Student: The target is a putative acetyltransferase from Pseudomonadota.

Target sequence: MKIRRFMYGDELPLLAVFISSVRGLAIQDYTPEQIDAWAPQQSARSKWDNDEWQQKIRTLRPFVVEIKQQIVGYADLQSTGYIDHFFVAQHAARQGVGSLLMQHIDAQAKLLSLTELTADVSLTAEPFFARHGFHIIKRNRAICRGVILLNASMKKSI

Starting minibinder sequence: MVRFTDLEEAARAYTANVMRRRGLDPDDPRYRAEFERGAAAFRAKHGDLPEWIVDFDGFDAPSAI

In silico complex, binder last:
Amino acid sequence: MKIRRFMYGDELPLLAVFISSVRGLAIQDYTPEQIDAWAPQQSARSKWDNDEWQQKIRTLRPFVVEIKQQIVGYADLQSTGYIDHFFVAQHAARQGVGSLLMQHIDAQAKLLSLTELTADVSLTAEPFFARHGFHIIKRNRAICRGVILLNASMKKSI
Amino acid sequence: MVRFTDLEEAARAYTANVMRRRGLDPDDPRYRAEFERGAAAFRAKHGDLPEWIVDFDGFDAPSAI
């Protein structure tokens, strides 16, 4: 496994990871309607959706994990200590990709002299974040494309 | 995600975003009735929530396993 920073050209491979992660892993915790609102399939995405993705992911500048030159996971860390995105492709799940991303984020947070990490965490990711030392501080009802999805604001002191 | 504590502010921001995704300018007077209908629909559907957390970029919550 290799971890690097986002590079121009990663936008579509990272969208594929996002879609794969949500549609393949979150299905046990969210309804099909919620999954479609969160991560529409490529065929259902408008040009506007794709332009929004490109702008967003370029702004996040995430850490990217590769296996055999294939992008399989990514996560960001903002200068405030907020983690906006954290996704592992379904086919790469349970191979240590998430742990590598979290260890890298922890190391980066120390370099930035941060004292805490925060994230708004899906029901699906909640056990993973809890295993990595996060605790729930608030449960949220997020409105995404008109559909309510439950998540939790979680925090870790470092 | 964007957190709102004012229902009207959330309804207007959400509706403007929906209109832009459809290629409609929410500030164009030609679409004022559509804007007001969208804002009213948001208030009717979500108005009883204690706050309004809207994800304009899709739902951004991590889903790692």

Tutor: The structures and binding changes here all come from computer prediction, not from lab measurements.

Student: The first trial is R21N. The binder's R21, in its first helix, rests against target W48 and forms a salt bridge with D49, though it lies near the positive R145. What happens?

Tutor: It comes out behind the starting design in the prediction, with no reliable placement on the target. Asparagine is shorter and neutral, so it probably gives up both the salt bridge and the packing.

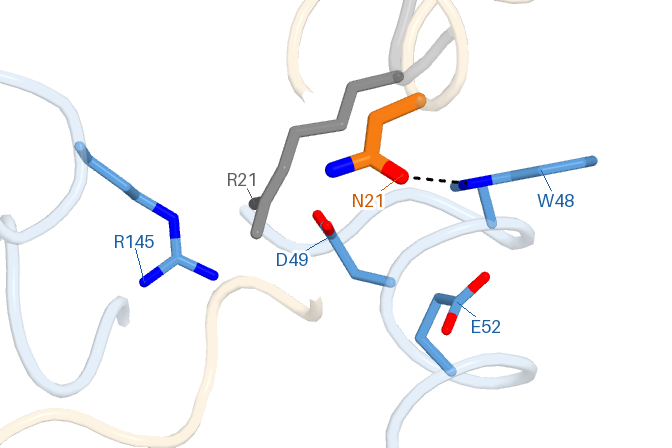
R21N near target W48, D49, E52 and R145, with the old side chain in gray, the new one in orange and target residues in blue. The close-ups each come from a single predicted structure, whose polar contacts are dashed; the discussion ignores those that don't recur across predictions.

Student: What about F59W? This binder loop residue only grazes target F18.

Tutor: The mutation is predicted to be harmful here. The modelled complex is too uncertain to explain why, though the larger ring may be hard to accommodate in this design.

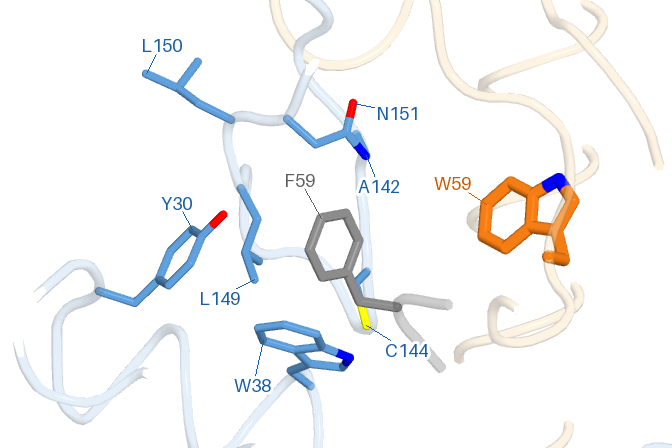
F59W laid onto the earlier design's pose, near target Y30, W38, C144 and L149.

Student: The binder's S63, in the same loop, brushes target W38, F86, F87, S122 and A125. How does S63I do?

Tutor: It is predicted to be harmless, with no real gain. Isoleucine also touches that patch only lightly, and binder A64 loses its backbone hydrogen bond to target F86.

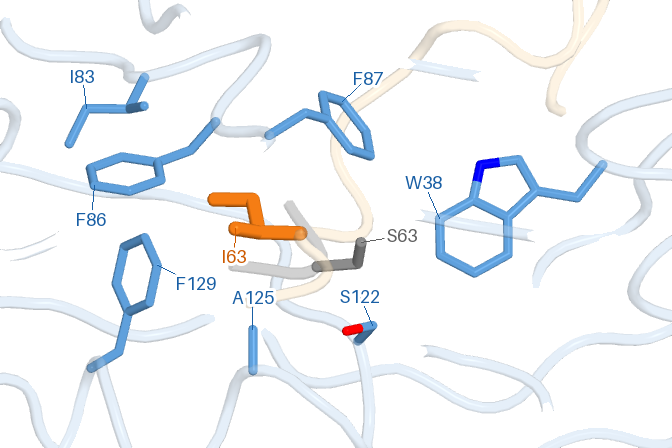
S63I among target W38, F86, F87, S122 and A125.

Student: And S63V, replacing that same loosely held serine?

Tutor: The prediction puts it about level, so serine stays. Valine nestles against target S21, L25, W38 and F87, with backbone hydrogen bonds to S21, F86 and V88. Why these extra contacts bring no gain is unclear.

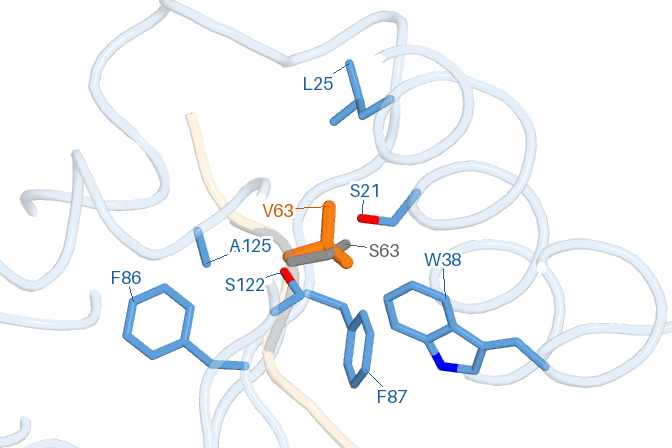
S63V among target S21, L25, W38, F86 and F87.

Student: Next is D60Y/A64V, also in that loop. Binder D60 pairs with target K56 but sits near the negative D84. Binder A64 touches target F86 and F128, with that backbone bond to F86.

Tutor: Together they make little predicted difference and are not kept. Tyrosine lies against target K56 and H85, while valine just skims T124 and A125. New packing may offset the lost bonds, but the two effects can't be separated.

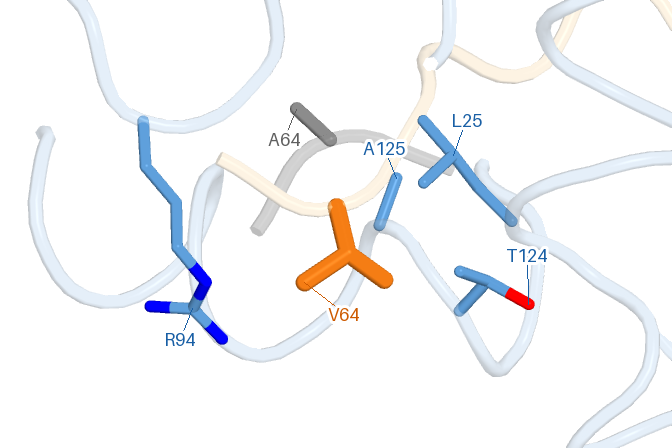
A64V with the old binder laid onto the new pose, near target L25, R94, T124 and A125.

Student: What does R21H do, replacing the arginine that meets target W48 and D49?

Tutor: It comes out far behind in the prediction, without a dependable binding arrangement. Histidine, like asparagine, lacks arginine's reach and is mostly uncharged, which suggests that length, positive charge or both matter here.

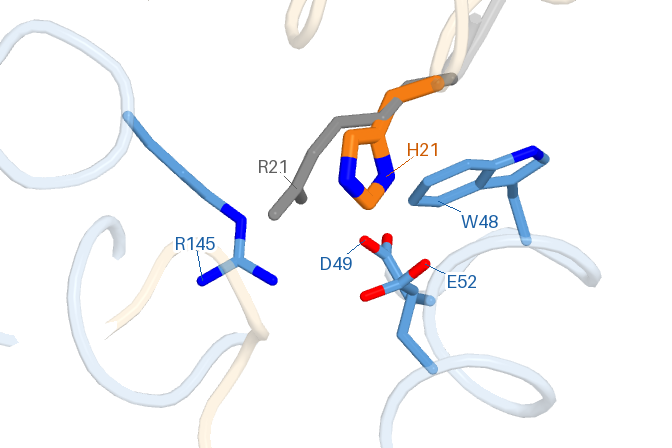
R21H laid onto the earlier design's pose, beside target W48, D49, E52 and R145.

Student: V54W changes a residue in the binder's second strand that touches target I143. How does it fare?

Tutor: It is predicted to be harmful, and the binder's position becomes uncertain. In the starting design, the flanking I53 and D55 both make backbone hydrogen bonds to target I143, so a bulky ring between them may disturb the strand pairing.

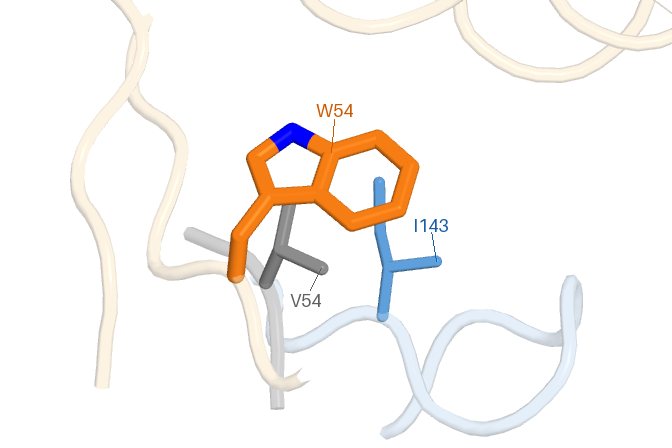
V54W beside target I143.

Student: Then R3K/E51Q. Binder R3, in the first strand, has a salt bridge to target D120 and a hydrogen bond to S153, and lies near the positive K138. Binder E51, in a loop, pairs with that lysine.

Tutor: The pair falls behind in the prediction, leaving no trustworthy contacts to read. Glutamine cannot keep the salt bridge, and lysine offers fewer hydrogen bonds than arginine, so either could be responsible.

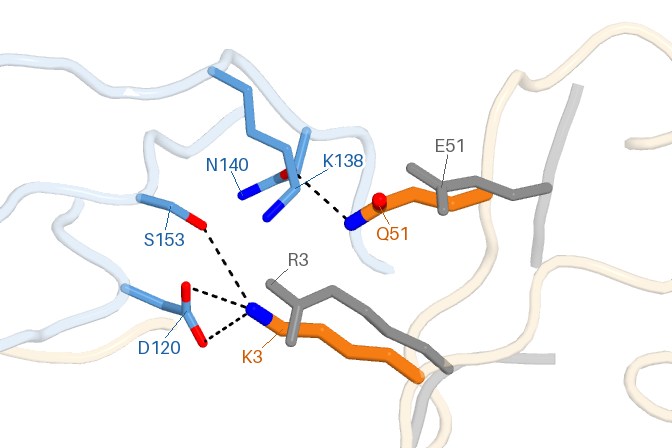
R3K/E51Q with target D120, K138, N140 and S153.

Student: The binder's H46, in the second helix, leans on target I143 and I148. What comes of H46F?

Tutor: It comes out far ahead in the prediction and replaces the start as the working design. Phenylalanine keeps both isoleucine contacts and adds target G146. A nonpolar ring probably suits this greasy patch better than polar histidine.

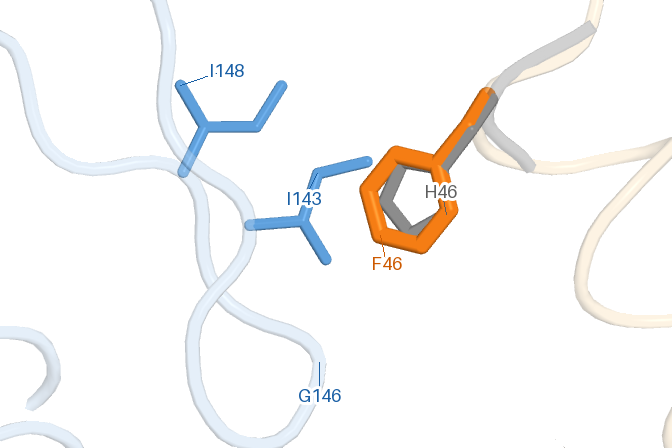
H46F beside target I143, G146 and I148.

Student: Now F46M/F59W. Binder F46 sits on that patch, and in the working design F59 contacts target F18, W53 and H85.

Tutor: This is predicted to be very helpful, and both mutations are carried forward. Methionine covers the same patch. Tryptophan settles among target L15, F18, P40, R45, D49, E52 and W53, hydrogen bonding to the backbone of D49 and, through its own backbone, to H85. Binder G58 also gains a backbone bond to target R145.

Filling that pocket is a plausible reason, but F59W alone was predicted to hurt the starting design. Its effect may depend on position 46, and neither mutation can take sole credit.

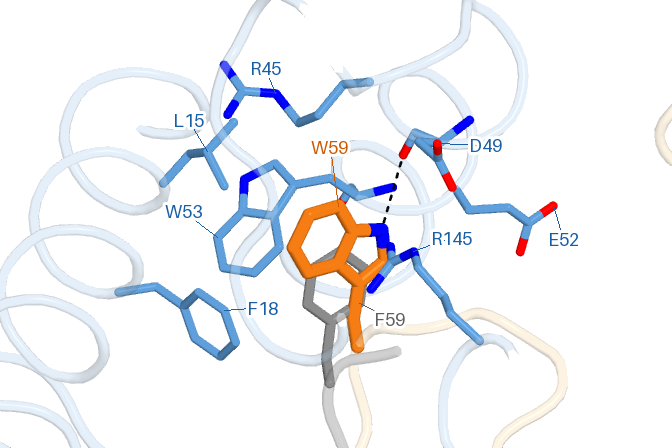
F59W among target L15, F18, R45, D49, E52, W53 and R145.

Student: What about I65V? The binder's terminal isoleucine currently rests on target F86 and F128.

Tutor: Predicted binding is about unchanged, and the working design keeps isoleucine. Valine makes only glancing contact with target S21, L25, F86, T124 and A125, so the old packing may contribute little at this stage.

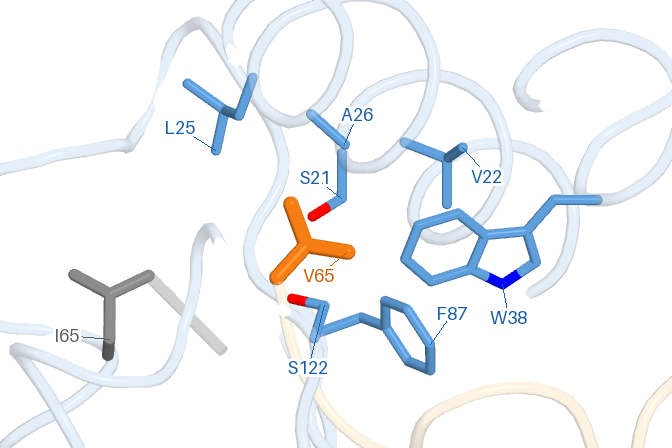
I65V with the old binder laid onto the new pose, near target S21, V22, L25, W38 and F87.

Student: In M46F/W52K, binder M46 starts against target I143, G146 and I148, and binder W52, in the second strand, against I143. What is the result?

Tutor: The prediction places it far behind. Phenylalanine touches the same residues as methionine, but lysine finds no lasting partner. Since F46 served well earlier, I suspect the loss of tryptophan's cover over target I143, though this trial doesn't isolate it.

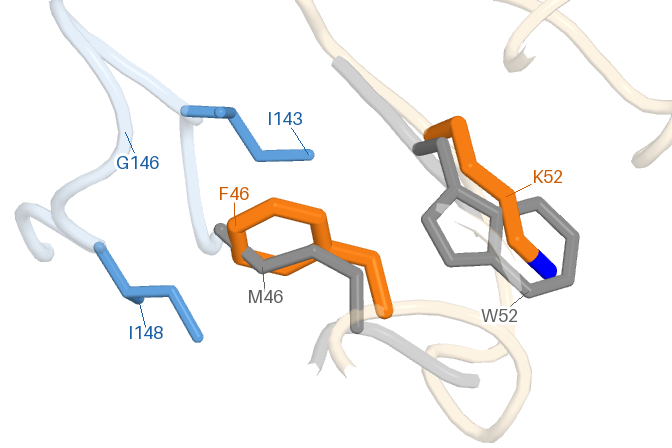
M46F/W52K with target I143, G146 and I148.

Student: D60Q removes the binder charge that attracts target K56 and repels D84. How does that balance out?

Tutor: It is predicted to be very harmful, and no convincing complex emerges. Glutamine loses the salt bridge, and its longer side chain may fail to make a useful replacement bond.

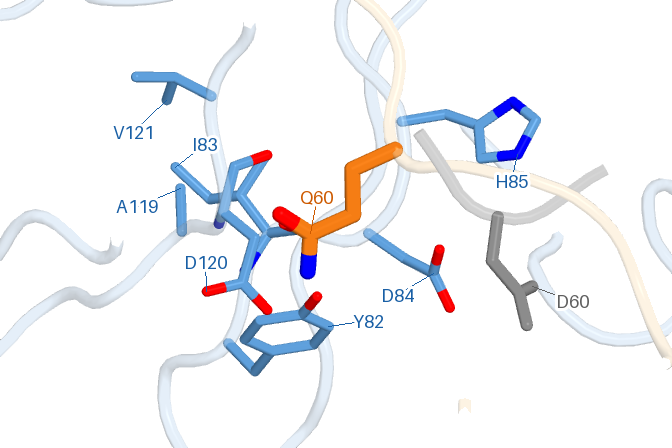
D60Q laid onto the earlier design's pose, near target Y82, D84, H85 and D120.

Student: And D55M? Binder D55, in the second strand, pairs its backbone with target I143 and touches C144.

Tutor: That one lands far behind in the prediction, with the binder's placement unresolved. Methionine could in principle make the same backbone bond, so the contacts don't explain it. Aspartate may help shape the loop that follows.

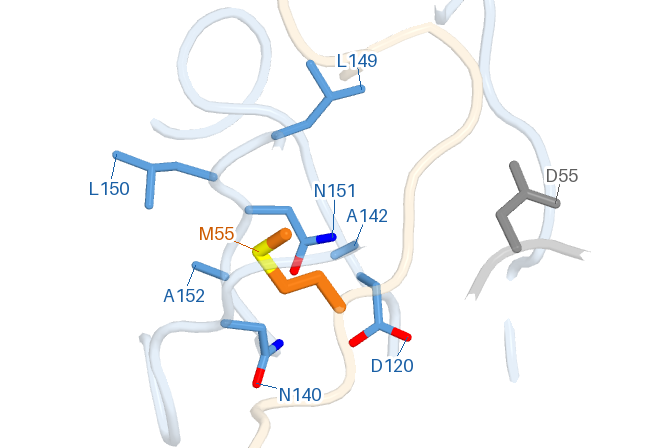
D55M laid onto the earlier design's pose, near target N140, A142, L149 and N151.

Student: D60S again replaces the binder aspartate near target K56 and D84. What happens with serine?

Tutor: It comes out ahead in the prediction and joins the working design. Serine hydrogen bonds to target K56 without repelling D84. The tail also shifts, with binder S63 meeting target D84 and binder A64 meeting target V121.

Given glutamine's result, removing the charge is not enough, and a short side chain that still bonds to the lysine may be what counts. Size is no strict rule, since tyrosine was tolerated alongside A64V in the starting design.

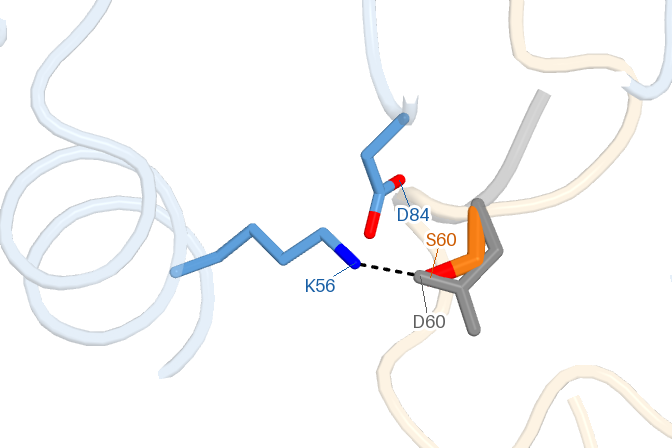
D60S with target K56 and D84.

Student: What about W59F/I65V? Binder W59 occupies the pocket around target F18 and W53. Binder I65 now lies against target S21, V22, L25, A26, W38, F87 and T124, with a backbone bond to F86.

Tutor: The pair is predicted to be very harmful and is dropped. Phenylalanine keeps target F18, R45, W53 and the bond to H85, but loses L15, P40, E52 and the bond to D49. Valine is only loosely held, and binder S60 lets go of target K56. A less filled pocket is a likely cause, but I65 is more engaged than when I65V looked harmless, so both may contribute.

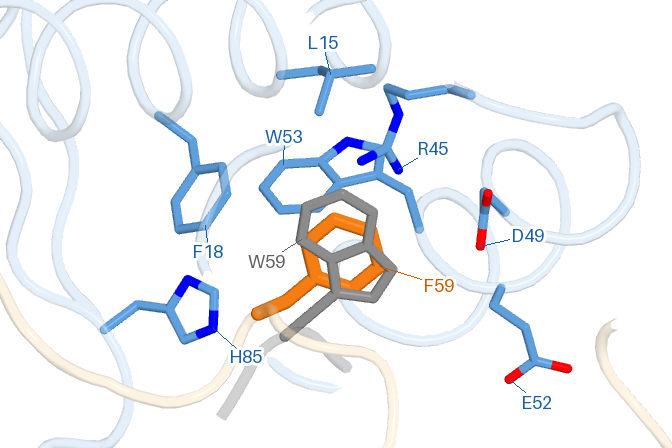
W59F among target L15, F18, R45, D49, E52, W53 and H85.

Student: Which design is best overall?

Tutor: The one carrying H46M/F59W/D60S, which comes out far ahead of the start in predicted binding and has a confidently modelled interface.

Final sequence: MVRFTDLEEAARAYTANVMRRRGLDPDDPRYRAEFERGAAAFRAKMGDLPEWIVDFDGWSAPSAI

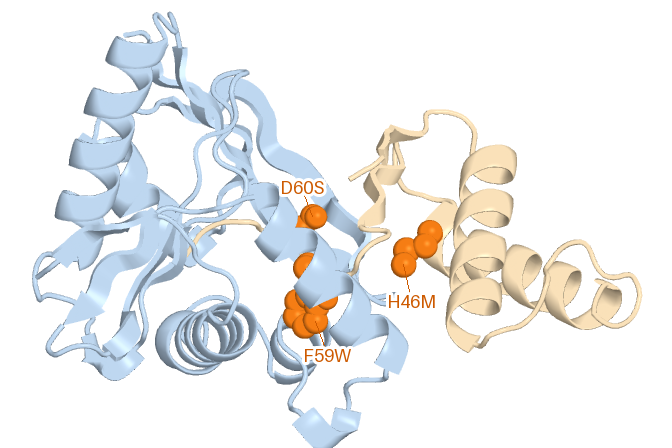
The whole final complex, with the target in pale blue, the binder in pale orange and side chains that differ from the start as orange spheres.

Student: So what does this target want from a binder?

Tutor: The predictions favor nonpolar cover over target I143 and I148, with methionine or phenylalanine at binder position 46, supported by F42, L49, W52 and a compact V54. Alongside, binder I53 and D55 pair their backbones with the target's strand.

In the binder's loop, they favor tryptophan at 59, at least together with M46, in the pocket around target F18 and W53, and a small, neutral serine at 60 bonding to target K56. The binder's tail adds backbone bonds to target F86, D120 and S122 and ends in a well-packed I65, though greasier residues at 63 brought no predicted gain when tried.

They argue against shortening binder R21, adding bulk at 54, or placing methionine at 55 or glutamine at 60. On the less direct evidence of paired mutations, they also favor keeping the binder's R3 and E51 and avoiding lysine in place of its W52.